# Shaping a minibinder for a bacterial nucleotidyltransferase

The target is a bacterial protein containing a polymerase beta nucleotidyltransferase domain. Its binding site spans the face of a helix, the loop and strand that follow, and a neighboring loop.

Target sequence: MLIYQDFIIEKLSHLKPKLIIIFGSYAKNSYHSRSDIDIAFYSEVKIDNYQRWLLAQDIAMGLNIDVDLVDMQSANDVLRFEIASTGKVILNKNMDSFLDRCYTSYFVLNEDRKEILEHYDR

The starting binder has 63 residues and meets the site with two helices: SAEEILKKIKEKFQKILKDLAEEVQEEGDDEEAEEMLEILNDIRKDFLAFYNDSLRLAREAAR

Here is the predicted structure of the unmutated complex.
């Protein structure tokens, strides 16, 4: 388990997040010394890009590891799929259905991929 | 000590970046502001790499 996950959860706590997910190289254990920590969150509290940047800055300076902070409400279907399919969930407040939709919505929105979807079930 | 000096440099750098980000937000163009925040992200990444390397060397020198 990542030793910095409690710090991340605490720093995001004022957003009352329902999901926090580490994704990218840190989720895959493929990171190196200069890798960013990719963090996704879902919250009903909306913040603009500047407030999200300030929060990412605060986390990065506390950890001494650069951070990419993604609001899942603003993320497109490709990014949501990446997060749901490859991420490590570190906080989840009854959001399993949302995660399932992130995973499956990519294939539904791309109807010309029906054949791929059928092979994927194998 | 070298570690204390590095920590003060990081604090000053953090403030400088925050002040720059605030100035970027005060311009009226959201697209330009977003692009400038990405440039500041790149600068932060380079600084943290420098900071971590320098901190490691300072700690090795103190042993």
């Amino acid at each position: 388990m990542l030793i910095y996950q409690d710090f991340i959860i605490e720093k995001l706590s004022h957003l009352k997040p329902k999901l926090i997910i580490i994704f990218g190289s840190y989720a895959k254990n493929s990171y190196h010394s200069r890798s960013d920590i990719d963090i996704a969150f879902y919250s009903e509290v909306k913040i603009d890009n500047y407030q999200r940047w300030l929060l990412a800055q605060d986390i990065a300076m506390g950890l001494n590891i650069d951070v990419d902070l993604v609001d899942m409400q603003s993320a497109n279907d490709v990014l949501r799929f990446e997060i749901a399919s490859t991420g490590k969930v570190i906080l989840n407040k009854n959001m399993d259905s949302f995660l399932d939709r992130c995973y499956t919505s990519y294939f539904v929105l791309n109807e010309d991929r029906k054949e791929i979807l059928e092979h994927y079930d194998r | 000590s070298a570690e204390e000096i590095l920590k003060k440099i990081k604090e000053k750098f953090q403030k400088i970046l925050k002040d720059l980000a605030e100035e970027v937000q005060e311009e009226g163009d959201d697209e330009e502001a977003e692009e400038m925040l990405e440039i500041l992200n790149d600068i932060r990444k380079d600084f943290l790499a420098f900071y971590n390397d320098s901190l490691r060397l300072a700690r090795e020198a103190a042993r």

All structures here, and all verdicts on binding, come from computation rather than experiment. Each mutant is built from and compared with the working design, the best so far. Mutations are always in the binder, and target residues are marked as such.

## The target's Trp53 and Asn64

Leu17 rests against target Gln57, Glu34 grazes target Asn49, and Tyr51 meets target Asn64. What does Leu17→Ile + Glu34→Asp + Tyr51→Phe do?

Prediction: The mutant binds worse. Ile17 shifts to target Trp53, Asp34 hydrogen-bonds to Asn49, and Phe51 stays against Asn64. These contacts do not explain the loss.

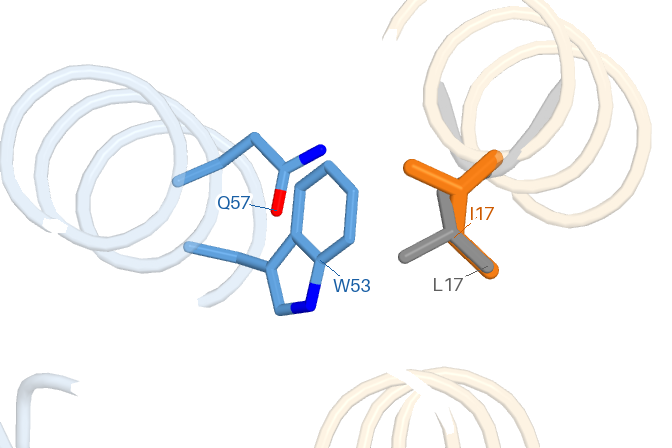
Leu17→Ile near target Trp53 and Gln57, with the old side chain gray, the new one orange and the target's residues blue. The close-ups each come from a single predicted structure, whose polar contacts are dashed; the text follows the consensus of the predictions, so the two can differ.

Asn52 hydrogen-bonds to the backbone of target Asn64. How does Asn52→Leu fare?

Prediction: Binding is worse. Leucine still touches Asn64, but its side chain cannot hydrogen-bond, which probably accounts for the cost.

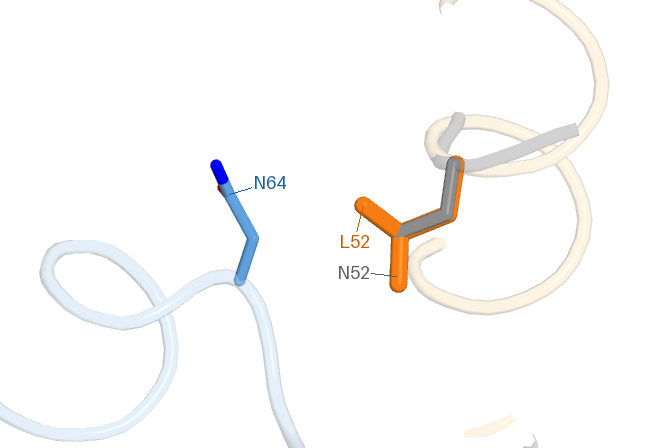
Asn52→Leu beside target Asn64.

Phe13 touches target Met61, Ala21 meets target Tyr50 and Trp53, and Asn52 has its bond to the loop. What follows from Phe13→Arg + Ala21→Val + Asn52→Pro?

Prediction: The mutant binds far worse and cannot be placed reliably on the target. Proline may disrupt helix 2, though any of the mutations could contribute.

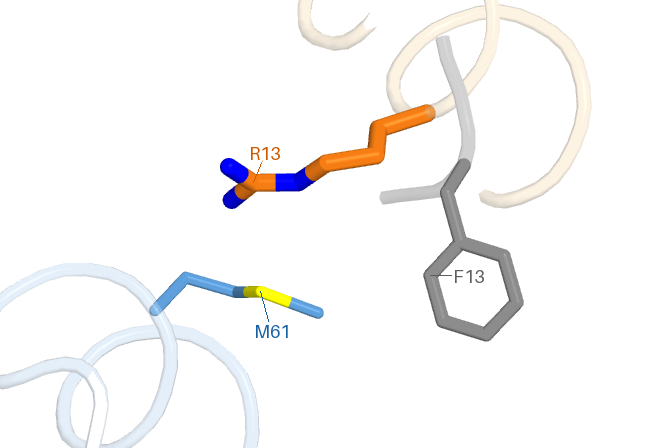
Phe13→Arg near target Met61, with the mutant laid onto the earlier design's pose.

## The target's helix, from Tyr50 to Met61

Ala33, in helix 2, has no lasting contact with the target. What happens with Ala33→Leu?

Prediction: This mutant binds better and becomes the working design. Leu33 reaches target Tyr50, likely covering aromatic surface that alanine is too short to shield.

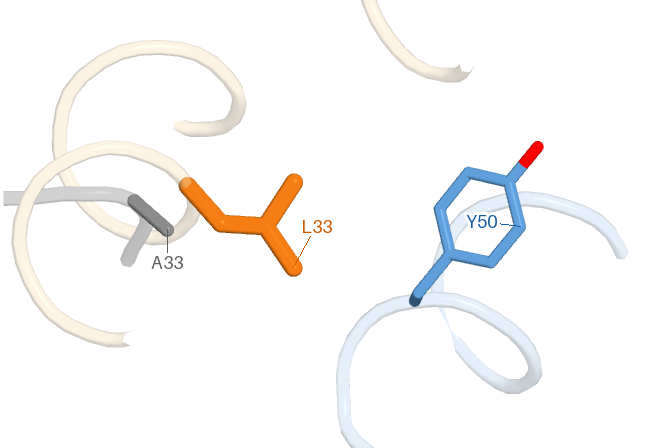
Ala33→Leu beside target Tyr50.

In helix 1, Gln14 touches target Met61, while Glu22 grazes target Tyr50 and Gln25 lies against it. What is the effect of Gln14→Phe + Glu22→Ala + Gln25→His?

Prediction: Binding is better, and all three mutations enter the working design. Phe14 spreads over target Gln57, Ala60 and Met61, while Ala22 and His25 keep their predecessors' contacts. Leu17 gains target Trp53, Lys18 forms a salt bridge with target Asp58, and Phe13 loses Met61. The ring's broad coverage plausibly helps, but this mutant cannot apportion the credit.

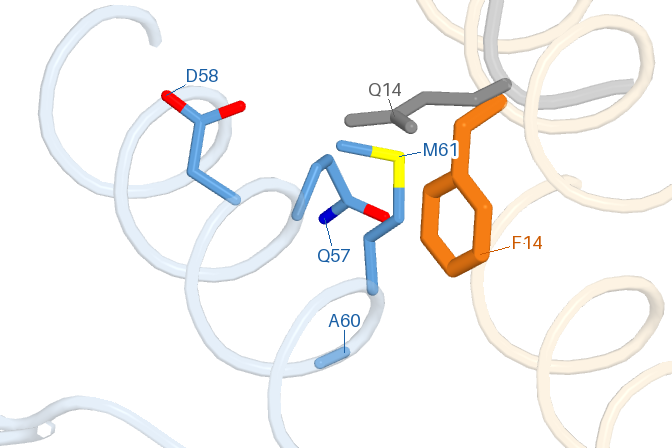
Gln14→Phe with target Gln57, Asp58, Ala60 and Met61.

Leu17 now meets target Trp53, Leu33 covers target Tyr50, and Asp46 has no regular partner. How does Leu17→Phe + Leu33→Ile + Asp46→Glu compare?

Prediction: It binds worse. Phe17 only skims Trp53 and target Gln57, and neither Ile33 nor Glu46 holds a contact. Poorer coverage of the target's aromatic rings may be responsible.

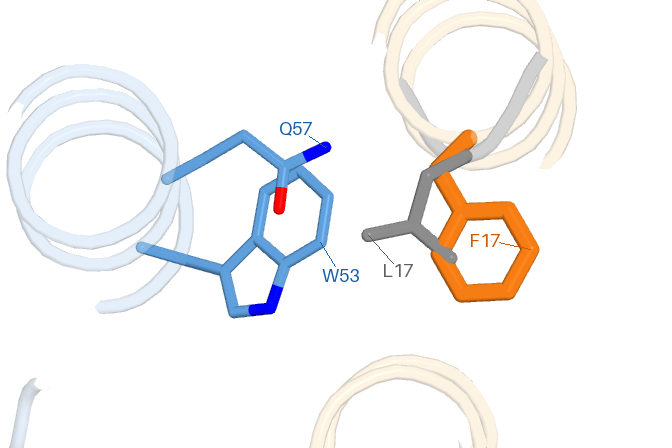
Leu17→Phe near target Trp53 and Gln57.

Lys10 hydrogen-bonds to target Asn64 and the backbone of target Met61. Lys18 touches target Leu54 and pairs with target Asp58, and Tyr51 meets Asn64. What comes of Lys10→Gln + Lys18→Glu + Tyr51→Ser?

Prediction: Binding is far worse. Gln10 retains only the Asn64 bond, Ser51 loses touch with the target, and Glu18 keeps Leu54 but loses the salt bridge. Repulsion from Asp58 may compound the other losses.

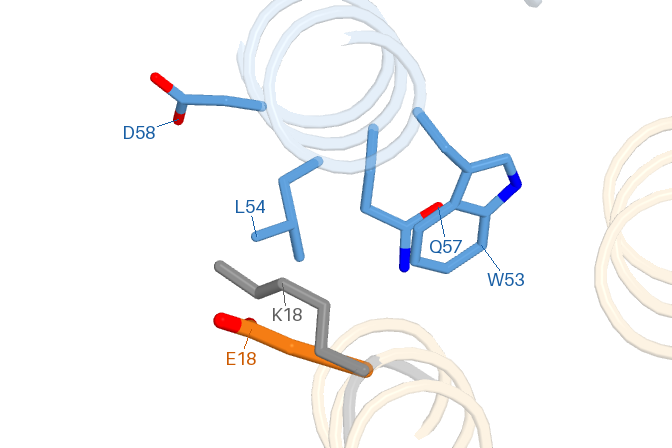
Lys18→Glu with target Trp53, Leu54, Gln57 and Asp58.

Phe14 covers target Gln57, Ala60 and Met61. What does Phe14→Met change?

Prediction: The mutant binds worse. Met14 keeps Met61 and makes a backbone hydrogen bond to Gln57, but leaves Ala60. The neighboring Leu17 contact and Lys18 salt bridge also lapse, suggesting that the ring helps seat helix 1.

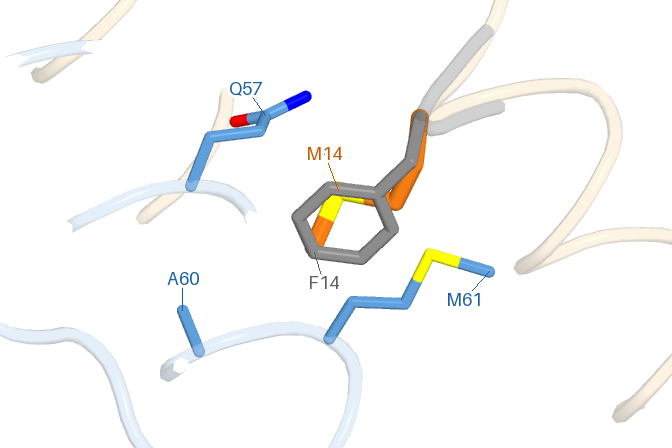
Phe14→Met with target Gln57, Ala60 and Met61.

## The rim at the target's Arg34 and Asn49

The binder's Ala49 just brushes target Arg34. What about Ala49→Arg?

Prediction: Binding is about the same, so alanine stays. Arg49 lies against Arg34, where added contact may be offset by repulsion between positive charges.

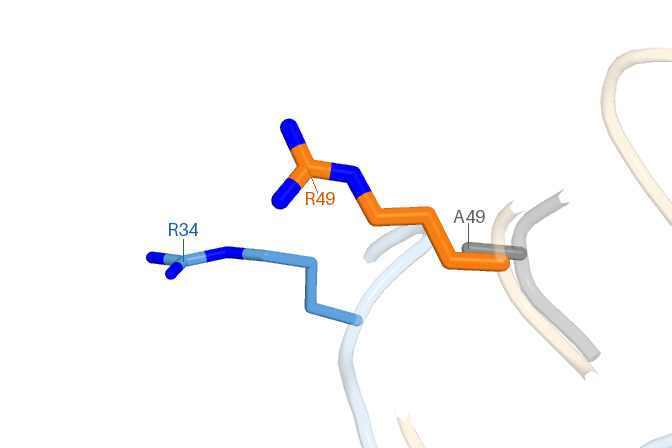
Ala49→Arg beside target Arg34.

Leu33 meets target Tyr50, Glu34 hydrogen-bonds to target Asn49, and Leu40 touches target Trp53. How does Leu33→Trp + Glu34→Gln + Leu40→Phe turn out?

Prediction: The mutant binds about as well and is not adopted. Trp33 spans Tyr50 and Trp53, Phe40 stays on Trp53, and Gln34 only grazes Asn49. There seems to be room for larger rings, although gains and losses could be cancelling.

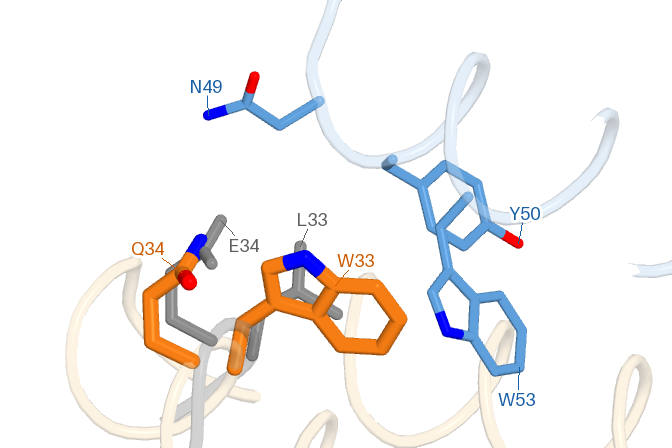
Leu33→Trp + Glu34→Gln with target Asn49, Tyr50 and Trp53.

## Around the target's Asp66

Leu37 touches target Trp53. Arg44 forms a salt bridge with target Asp66 and hydrogen-bonds to target Gln57 and the backbone of target Val67, while Lys45 leans on Asp66. What results from Leu37→Phe + Arg44→Met + Lys45→His?

Prediction: Binding is worse. Phe37 adds target Asn49 and Tyr50, and His45 hydrogen-bonds to Asp66, but Met44 hardly reaches Gln57 or Asp66. Losing the polar bonds at position 44 is a plausible cause, though it is not isolated here.

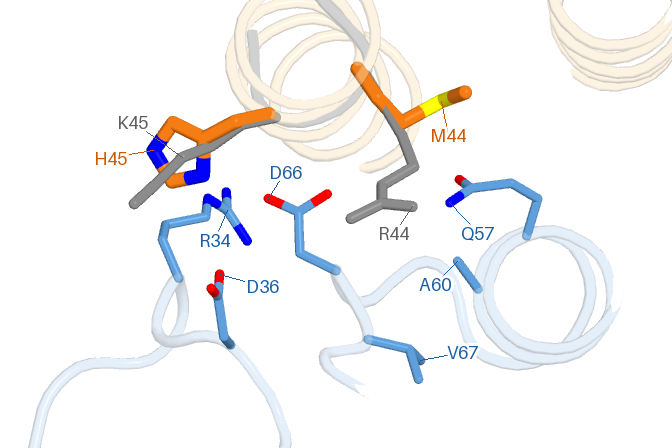
Arg44→Met + Lys45→His with target Arg34, Asp36, Gln57, Ala60, Asp66 and Val67.

With Lys45 resting against target Asp66, what does Lys45→Arg alone do?

Prediction: Binding is essentially unchanged, and lysine stays. Arg45 forms salt bridges with target Asp36 and Asp66, which may earn little because charged groups must shed water to pair.

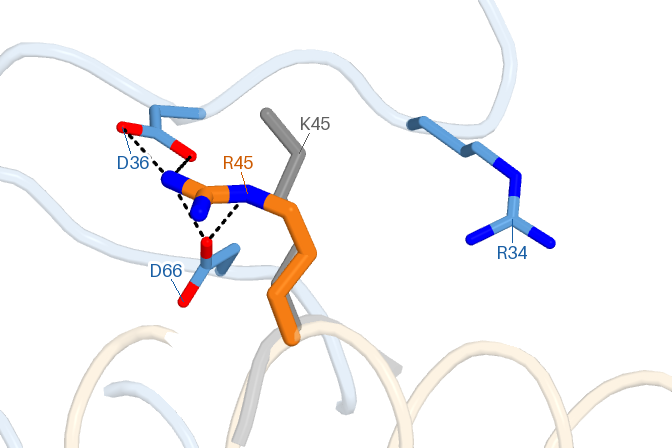
Lys45→Arg with target Arg34, Asp36 and Asp66.

Leu48 nestles against target Asn64, Ile65 and Asp66. How does Leu48→Arg fare?

Prediction: This mutant binds far worse. Arg48 pairs with Asp66 and hydrogen-bonds to the backbone of target Ser33, Ser35 and Asn64, while Arg44 and Asn52 lose their bonds to the target's backbone. The long, charged side chain probably disturbs a snug fit more than its new bonds repay.

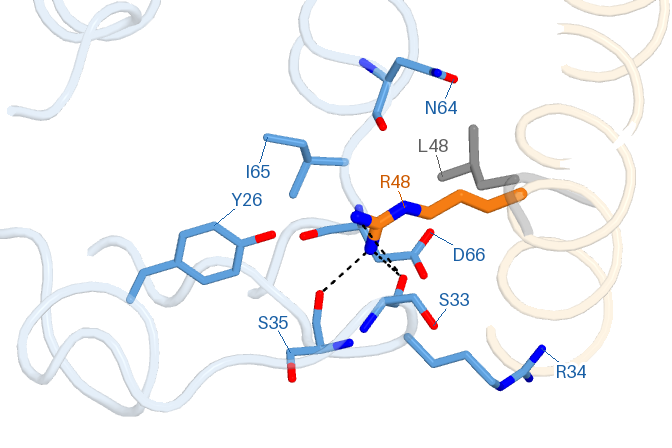
Leu48→Arg with target Tyr26, Ser33, Arg34, Ser35, Asn64, Ile65 and Asp66.

Arg44 links target Gln57, Asp66 and Val67. What is the effect of Arg44→Gln?

Prediction: It binds much the same, and arginine is retained. Gln44 hydrogen-bonds to Gln57 and Asp66, while Lys45 forms salt bridges with target Asp36 and Asp66. Position 44 apparently needs no charge, perhaps because its neighbor compensates.

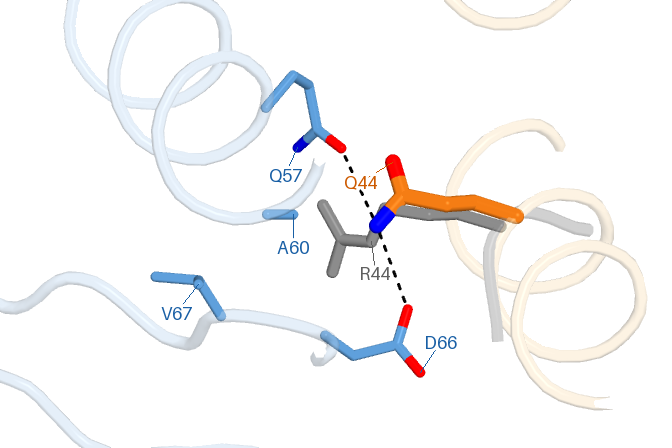
Arg44→Gln with target Gln57, Ala60, Asp66 and Val67.

Leu48 sits against the target's Asn64–Asp66 loop. What happens with Leu48→Pro?

Prediction: Binding is far worse, and no dependable bound arrangement emerges. Proline lacks the backbone NH that a helix uses for hydrogen bonding, so it likely distorts helix 2 as well as removing leucine's contacts.

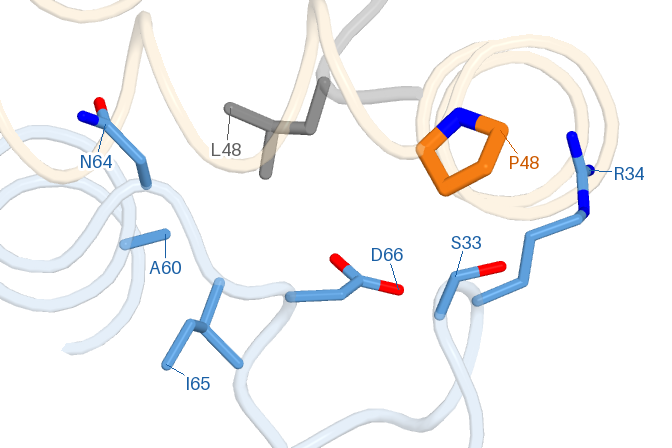
Leu48→Pro, laid onto the earlier design's pose, with target Ser33, Arg34, Ala60, Asn64, Ile65 and Asp66.

Ala21 touches target Trp53, Lys45 meets target Asp66, and Leu48 lies along the same loop. How does Ala21→Glu + Lys45→Asp + Leu48→Ile compare?

Prediction: The mutant binds far worse, with its position on the target uncertain. Glu21 could crowd Trp53, Asp45 could repel Asp66, and the branching of Ile48 could spoil the fit, but these effects cannot be separated.

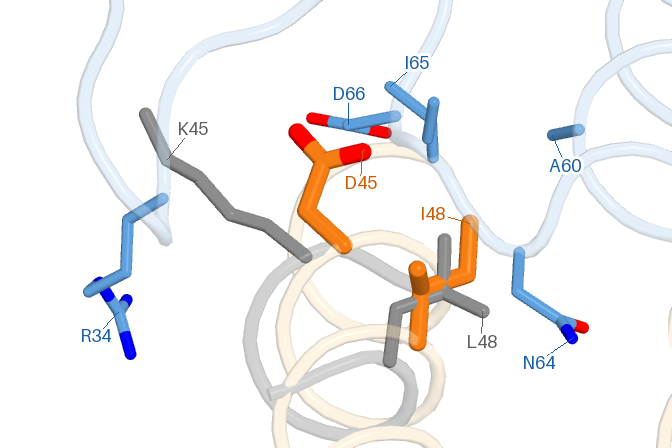
Lys45→Asp + Leu48→Ile, laid onto the earlier design's pose, with target Arg34, Ala60, Asn64, Ile65 and Asp66.

## Where helix 1 meets the target's helix

Phe14 lies across target Gln57, Ala60 and Met61. What does Phe14→Leu do?

Prediction: It binds far worse. Like methionine, leucine keeps Met61 and makes a backbone hydrogen bond to Gln57, but misses Ala60, and the same neighboring contacts lapse. Hydrophobicity alone seems insufficient, though the contacts do not show why leucine costs more.

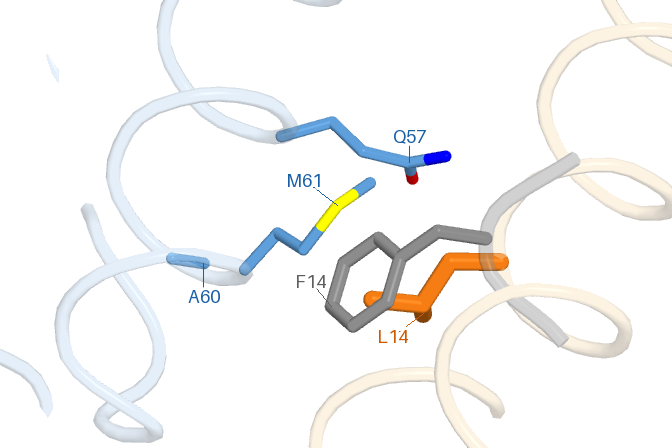
Phe14→Leu with target Gln57, Ala60 and Met61.

Ala21 sits against target Trp53. What follows from Ala21→Leu?

Prediction: Binding is worse. Leu21 touches both Trp53 and target Tyr50, but Leu17 loses Trp53 and Lys18 loses its salt bridge to target Asp58. The extra bulk may nudge helix 1 out of place.

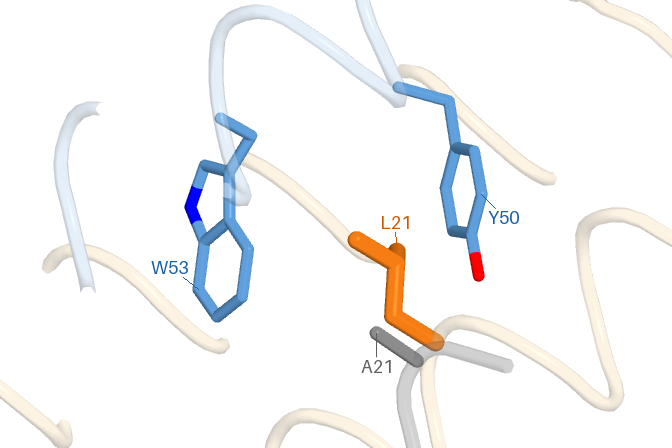
Ala21→Leu with target Tyr50 and Trp53.

## The whole interface

The best design carries Gln14→Phe + Glu22→Ala + Gln25→His + Ala33→Leu. It is predicted to bind better than the starting binder, and its interface is modelled with confidence.

Final sequence: SAEEILKKIKEKFFKILKDLAAEVHEEGDDEELEEMLEILNDIRKDFLAFYNDSLRLAREAAR

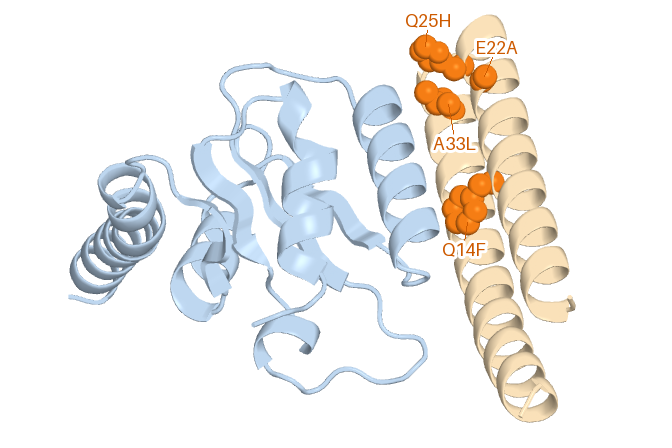
The final complex, with the target pale blue, the binder pale orange and side chains that differ from the start as orange spheres.

Along the target's helix, the predictions favor well-fitted nonpolar side chains: phenylalanine at binder position 14 over target Ala60 and Met61, leucine at 33 against target Tyr50, and a small alanine at 21 beside target Trp53. Leu17, Leu37 and Leu40 also surround Trp53, and Lys18 complements target Asp58, though none of these is tested alone.

At the target's loop, they favor leucine at 48, asparagine at 52 to bond with the backbone of target Asn64, and a hydrogen-bonding arginine or glutamine at 44. Lysine or arginine suits position 45, near target Asp66.

The predictions argue against proline in helix 2, arginine at 48, added bulk at 21, and methionine or leucine at 14. Less certainly, they discourage acidic residues facing the target's aspartates. Extra contacts appear to help only when the surrounding fit is preserved.